Q: The target is a DUF6527 family protein from Acinetobacter, possibly just one domain of it.

Target sequence: MKVQDFDGWYEHKCPGCNELHFIAVDEPFENGQQWTFNRDVNKPTFSPSINIVGKCHYFIKDGFIQYCSDSKHELAGQTIELPDMG

Starting nanobody, numbered sequentially: QVQLVESGGGLVQAGGSLRLSCAASGLTFHYYNTGWFRQAPGKEREFVAAILPNYITDYADSVKGRFTISRDNSKNTQYLQMNSLKPEDTAVYYCAARSIRRRYDTEGYDYWGQGTQVTVSS

The predicted pose of the binder on its target:
């Protein structure tokens, strides 16, 4: 599976940042941000984009991570398949 | 065993800058809210800034625009950049961590450092 439930949030590997990120789905973040999720852990789609300001900006669609050009790493502007969580 | 170790405190003139660091062992910051608190002599400990998962930040009104919290999860370290320092910023500054599994619990943080003294002279 490419995303894993974490108490109402989902986490995924970010190859660009080489770390895990959270996405708030069933429970919002403390700042009120919350995303929609297609409930497919093997081909996940979240909406809207995920923006970690100054670090990483991307969409996740059909199991692919689509990095926006303003991401602060070498995969900026590229689309790659999400790795499995393990 | 969890350990939080602050560094970077010192004496600085009003208007100056300092950068505090807090390195952690025995826990992984990715799964924690982490923050800075401060305590001036004769006062209660007060919130300064926090950084939450995905690097979401929160600040006390008294430091907004002057202080910047940051965190590098790969180094298990958080930082506090303090600019435009005022004498009223004089305090012992503490690093703190709270598990994100307690994100609906408004009670205090679970782990604390020993603190680092910041003194701002007029």
């Amino acid at each position: 599976m490419k995303v894993q439930d974490f108490d109402g949030w989902y986490e995924h590997k970010c190859p660009g940042c080489n770390e895990l990120h959270f996405i708030a789905v069933d429970e919002p973040f403390e700042n009120g941000q919350q995303w929609t999720f297609n409930r497919d852990v093997n081909k996940p789609t979240f909406s809207p984009s995920i923006n970690i300001v100054g670090k990483c900006h991307y969409f996740i669609k059909d199991g692919f991570i689509q990095y926006c050009s303003d991401s602060k790493h070498e995969l900026a502007g590229q689309t790659i398949e999400l790795p499995d969580m393990g | 065993q969890v350990q939080l170790v602050e560094s970077g405190g010192g004496l600085v003139q009003a208007g100056g800058s300092l950068r505090l660091s807090c390195a952690a062992s025995g826990l992984t910051f990715h799964y924690y809210n982490t923050g800075w608190f401060r305590q001036a002599p004769g006062k209660e400990r007060e919130f300064v800034a926090a950084i939450l998962p995905n690097y979401i930040t929160d600040y006390a009104d008294s430091v907004k625009g002057r202080f910047t919290i940051s965190r590098d999860n790969s180094k298990n370290t958080q930082y506090l950049q303090m600019n435009s320092l005022k004498p009223e910023d004089t305090a012992v500054y503490y690093c703190a961590a709270r598990s994100i599994r307690r994100r609906y619990d408004t009670e205090g943080y679970d782990y604390w450092g020993q603190g680092t003294q910041v003194t701002v002279s007029s």

A: Every structure and effect on binding here is computed, not measured.

Q: What does N54Q do in the binder's CDR2?

A: Predicted binding is stronger, and N54Q joins the incumbent. The asparagine hydrogen-bonded to the backbone of target F22 and lay against F22 and I52, whereas the longer glutamine rests on target F29. Binder H30 also gains hydrogen bonds to target E11 and the L20 backbone, plus contact with H21, so the benefit may be partly indirect.

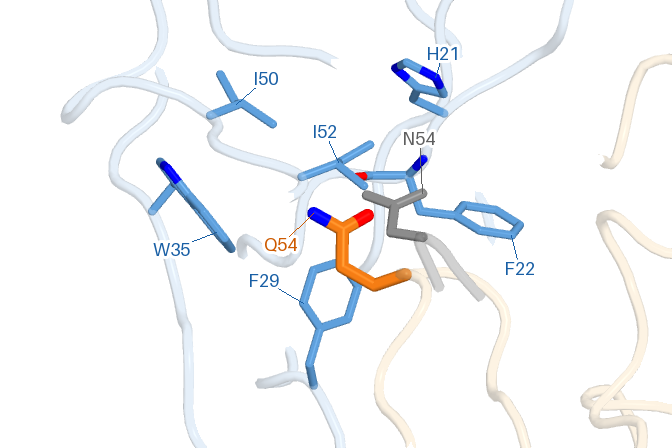
N54Q near target H21, F22, F29 and I52, with the old side chain gray, the new one orange and target residues blue. Throughout, dashed lines are the polar contacts of just the one model drawn; some don't hold up in repeat predictions, and the text doesn't count them.

Q: And Y55R, next door?

A: The modelled interface deteriorates sharply. The tyrosine lay against target I52 and K55 and hydrogen-bonded to E19. Arginine keeps the I52 and K55 contacts and bonds to the backbone of target V53 and G54, but it loses E19 and brings a positive charge near the target's lysine. Losing the ring may matter as much as adding the charge.

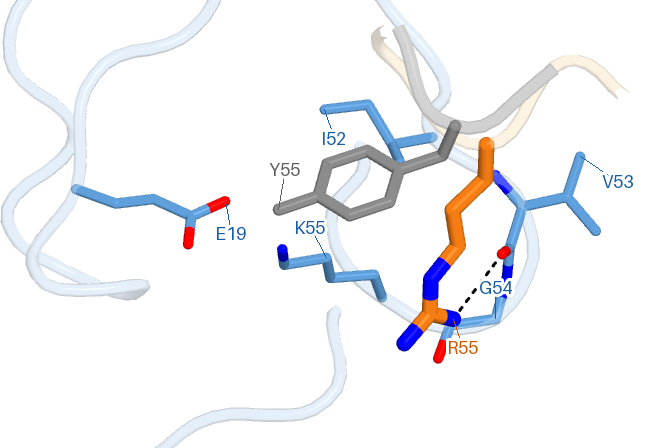
Y55R with target E19, I52, V53, G54 and K55.

Q: How does Y31P fare in CDR1?

A: It is computed to be strongly unfavorable. The tyrosine touched target F6, E11 and F22 and hydrogen-bonded to E11. The proline variant cannot be placed reliably, so its contacts are unknown. Proline lacks both the aromatic ring and the hydroxyl, and it may also distort the loop.

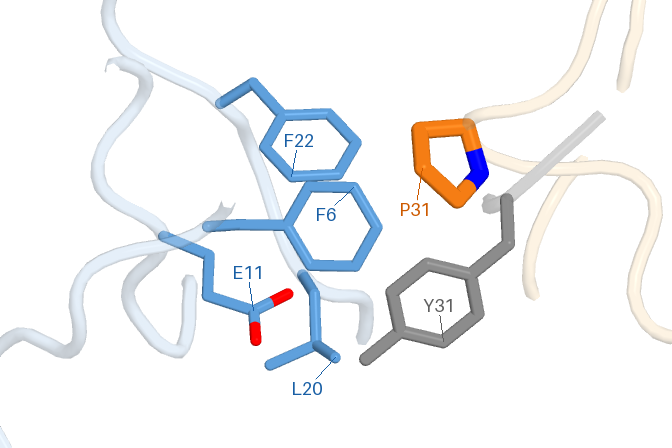
Y31P laid onto the earlier design's pose, with target F6, E11, L20 and F22.

Q: What about I56R in CDR2?

A: This variant is predicted to bind much more weakly. Isoleucine sat against target F29 and N31, while arginine only grazes N31, and binder L52 loses touch with target E30. A compact hydrophobic side chain probably suits this target loop better than a long, charged one.

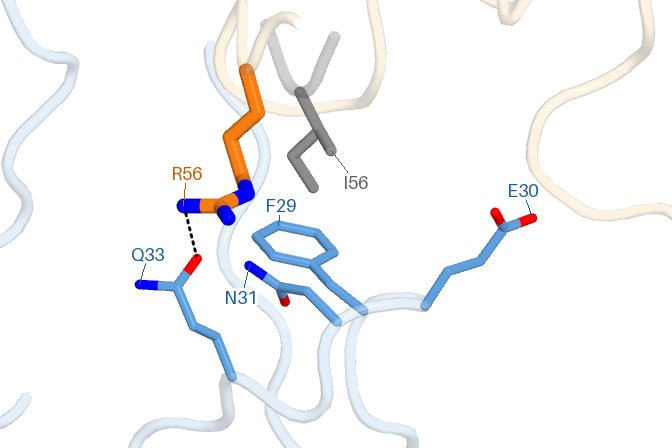
I56R with target F29, E30, N31 and Q33.

Q: What comes of P53H in the same loop?

A: Predicted binding is far weaker. Proline rested on target F22, and histidine lies against W9 and F29 instead. Binder Q54 picks up F22, while H30 loses target H21. The contacts alone don't explain so large a drop, though proline may help hold CDR2 in shape.

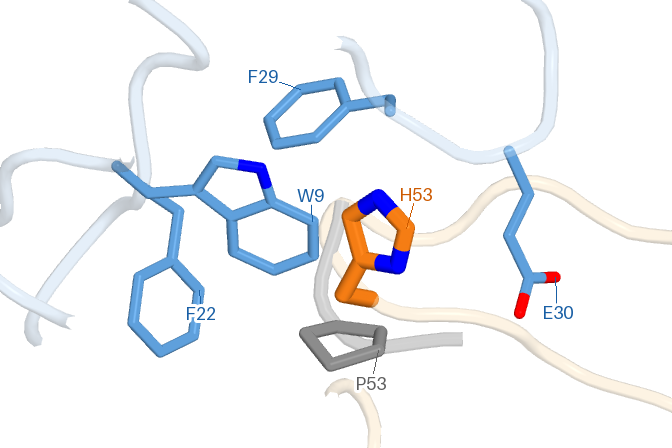
P53H with target W9, F22, F29 and E30.

Q: Back in CDR1, what does Y31V do?

A: The modelled interface deteriorates badly. Valine still touches target F6 and F22 but loses all contact with E11, including the hydrogen bond. Hydrophobic contact alone seems insufficient, although this edit cannot separate the value of tyrosine's ring from that of its hydroxyl.

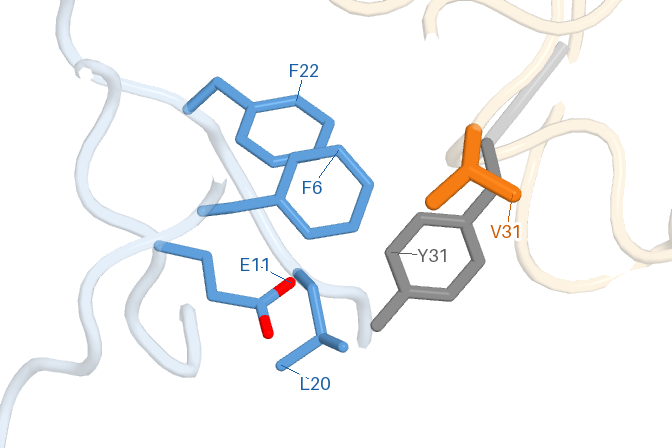
Y31V with target F6, E11, L20 and F22.

Q: And H30L beside it?

A: The edit is computed to be unfavorable. Leucine keeps histidine's contacts with target L20 and F22, but it drops H21 and cannot make the hydrogen bonds to E11 and the L20 backbone. A new hydrogen bond from binder Y104 to target E27 apparently does not compensate.

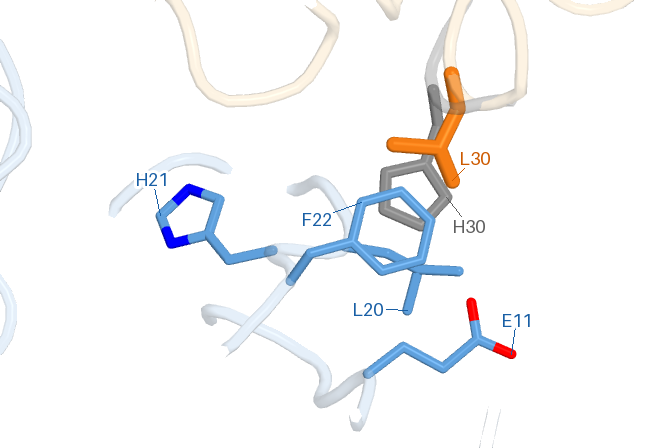
H30L with target E11, L20, H21 and F22.

Q: What happens with Y55F?

A: Predicted binding is essentially unchanged, and the incumbent keeps its tyrosine. Phenylalanine lies against target I52 and K55 just as tyrosine did, without the hydrogen bond to E19. That suggests the ring does most of the work and the hydroxyl is dispensable.

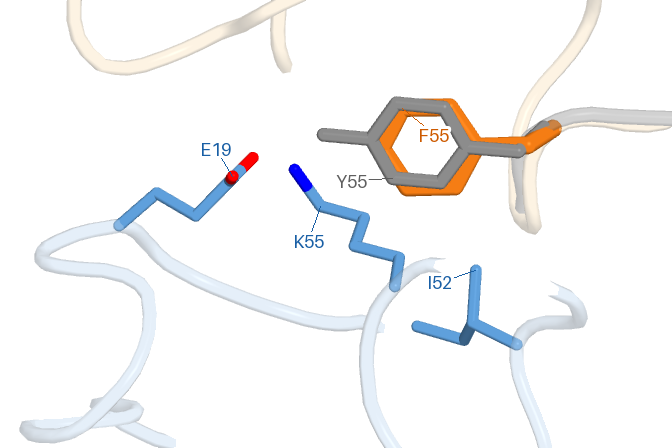
Y55F with target E19, I52 and K55.

Q: How does the H30V step turn out?

A: The variant is predicted to bind more weakly. Like leucine, valine touches target L20 and F22 but gives up H21 and the hydrogen bonds. Since aliphatic side chains of different sizes both fall short, histidine's polar ring is probably what this spot needs.

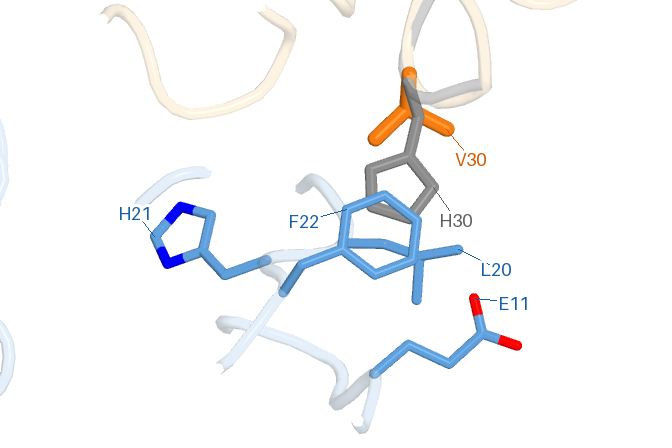
H30V with target E11, L20, H21 and F22.

Q: What about Y55K?

A: It is computed to be highly unfavorable. The binder's new lysine touches target I52 and K55 and bonds to the V53 backbone, but loses E19. As with arginine, binder H30 also loses target H21 and its bond to the L20 backbone. Phenylalanine managed without the E19 bond, so the likelier problem is a flexible, positive chain replacing a flat ring.

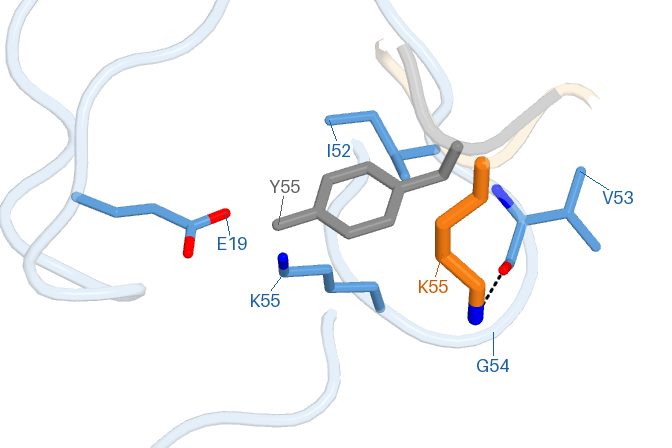
Y55K with target E19, I52, V53, G54 and K55.

Q: What does Q54M do?

A: The modelled interface improves, and the incumbent now carries M54. Where glutamine touched only target F29, methionine lies against H21, F22, F29 and I52. Its flexible, nonpolar chain plausibly fills this largely hydrophobic patch better than an amide can. The gain comes even though framework residues N73 and S74 lose touch with target E19.

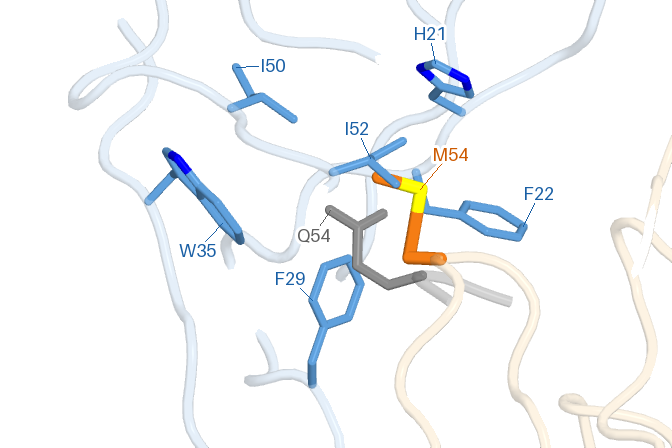
Q54M with target H21, F22, F29 and I52.

Q: In CDR3, what is the effect of R101N?

A: Predicted binding stays about level, so R101 remains. Arginine lay against target F6 and formed a salt bridge with D7, whereas asparagine merely brushes F6. The salt bridge seems to add little, as is common for charge pairs exposed to water.

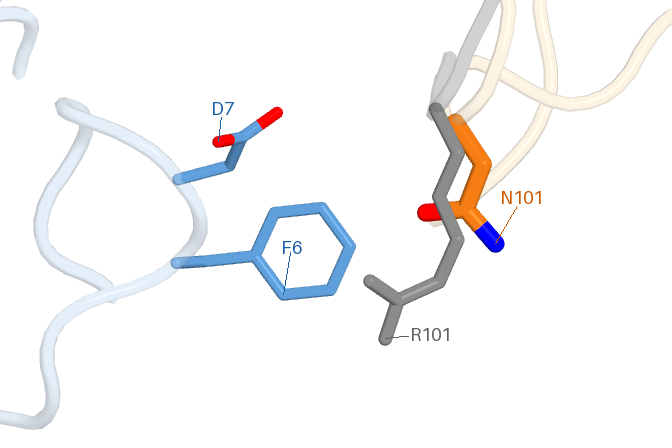
R101N with target F6 and D7.

Q: And R103G, further along that loop?

A: This variant is predicted to bind more tightly and becomes the incumbent. Arginine touched target W9 and hydrogen-bonded to the D7 backbone, while glycine makes no lasting contact. Elsewhere, binder Y104 meets target E30 and the S74 backbone regains a hydrogen bond to E19, though I100 leaves target W9. Removing a bulky side chain may let CDR3 settle differently, but the contacts give no clear cause.

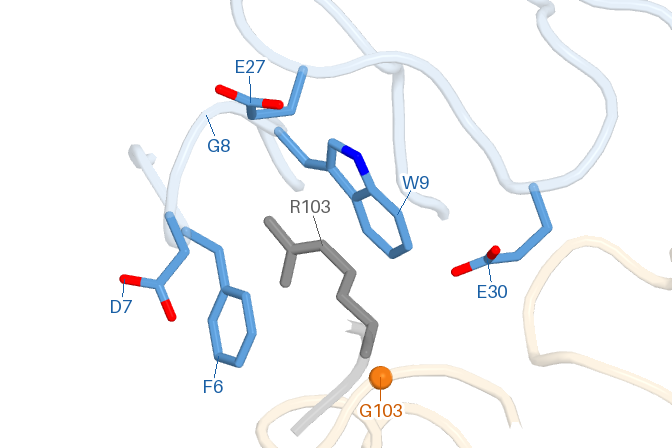
R103G with target F6, D7, W9, E27 and E30.

Q: What happens when M54N restores the starting residue?

A: Predicted binding becomes much weaker. Asparagine bonds to the backbone of target F22 and touches F29 and I52, but it lacks methionine's close fit against H21 and F22. Binder P53 also shifts from target F22 to W9. Taken with the glutamine result, this suggests that filling the patch is worth more than the backbone hydrogen bond.

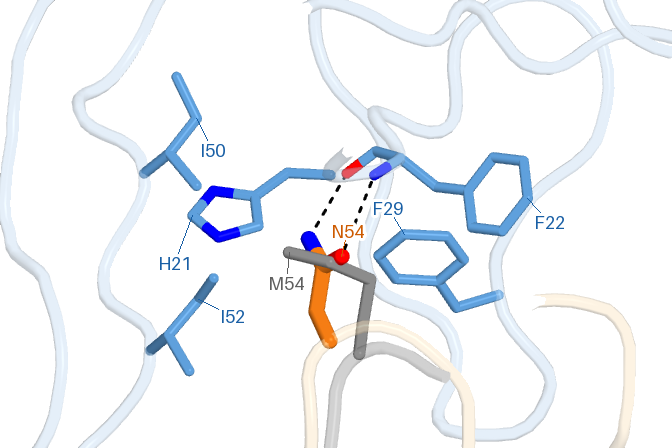
M54N with target H21, F22, F29, I50 and I52.

Q: How does T106Y in CDR3 fare?

A: The edit is computed to be unfavorable. Neither threonine nor tyrosine keeps any regular contact with the target. However, binder R101 loses its salt bridge to target D7, and Y104 leaves target E30. The larger side chain may disturb the loop, an indirect effect that the contacts cannot confirm.

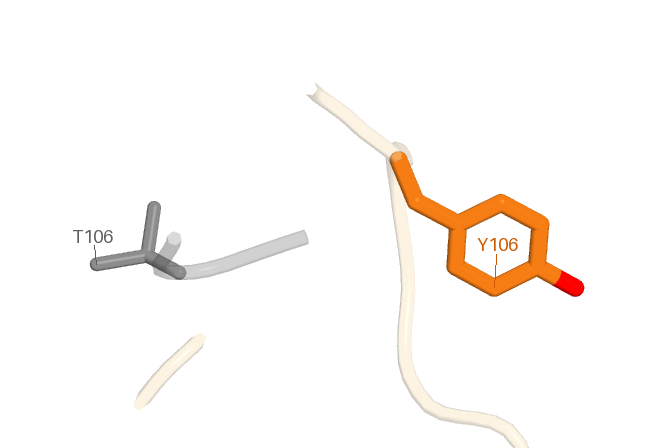
T106Y, with the old binder laid onto the new pose and no target residue close enough to draw.

Q: What does Y55G do?

A: The modelled interface deteriorates severely. Glycine hardly reaches target I52 and loses both K55 and E19. No charge is introduced here, so the result supports the idea that the ring itself matters, though glycine may also loosen CDR2.

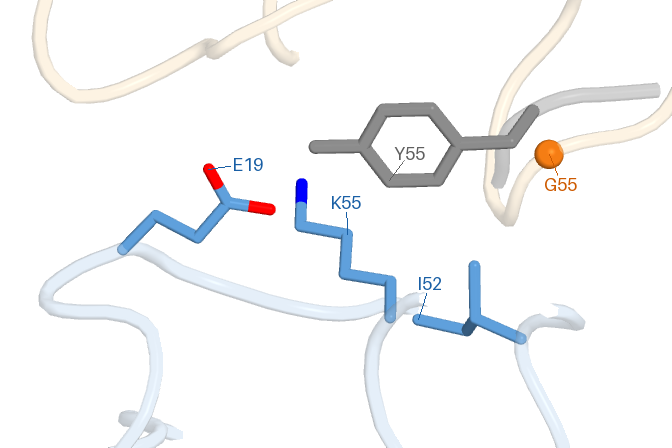
Y55G with target E19, I52 and K55.

Q: And H30W?

A: Predicted binding is weaker. Tryptophan lies against target E19 and L20, giving up H21, F22 and the hydrogen bonds to E11 and the L20 backbone. It is aromatic and can donate a hydrogen bond, but is probably too large to sit where histidine does.

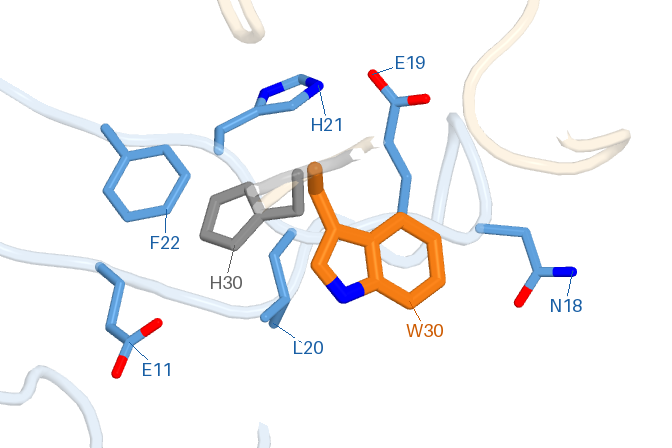
H30W with target E11, E19, L20, H21 and F22.

Q: Which design is best overall?

A: It is the incumbent carrying N54M, reached by way of glutamine, and R103G. It is predicted to bind far more tightly than the starting nanobody, and its interface is modelled with confidence.

Final sequence: QVQLVESGGGLVQAGGSLRLSCAASGLTFHYYNTGWFRQAPGKEREFVAAILPMYITDYADSVKGRFTISRDNSKNTQYLQMNSLKPEDTAVYYCAARSIRRGYDTEGYDYWGQGTQVTVSS

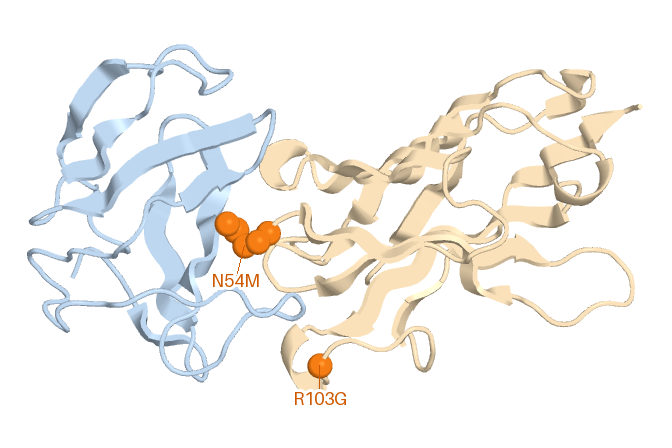
The whole final complex, with the target pale blue, the binder pale orange and side chains that differ from the start as orange spheres.

Q: What does this target want from a binder?

A: The predictions favor a CDR1 and CDR2 that cover the hydrophobic surface around target F22 and hydrogen-bond beside it. In CDR1, that means histidine at binder position 30, bonding to target E11 and the L20 backbone, and tyrosine at 31, spanning target F6, F22 and E11. Aliphatic replacements fare worse at both positions, as does tryptophan at 30.

In CDR2, they favor proline at 53 against target F22, and methionine over an amide at 54, among target H21, F22, F29 and I52. Position 55 calls for an aromatic ring against target I52 and K55, with tyrosine and phenylalanine about equal, and isoleucine at 56 suits target F29 and N31. The edits to avoid here are histidine at 53, arginine, lysine or glycine at 55, and arginine at 56.

In CDR3, I100 touches target F6 and F22 but is untested, and the salt bridge from R101 appears optional. The predictions favor glycine over arginine at 103 and threonine over tyrosine at 106, so added bulk at those positions is best avoided.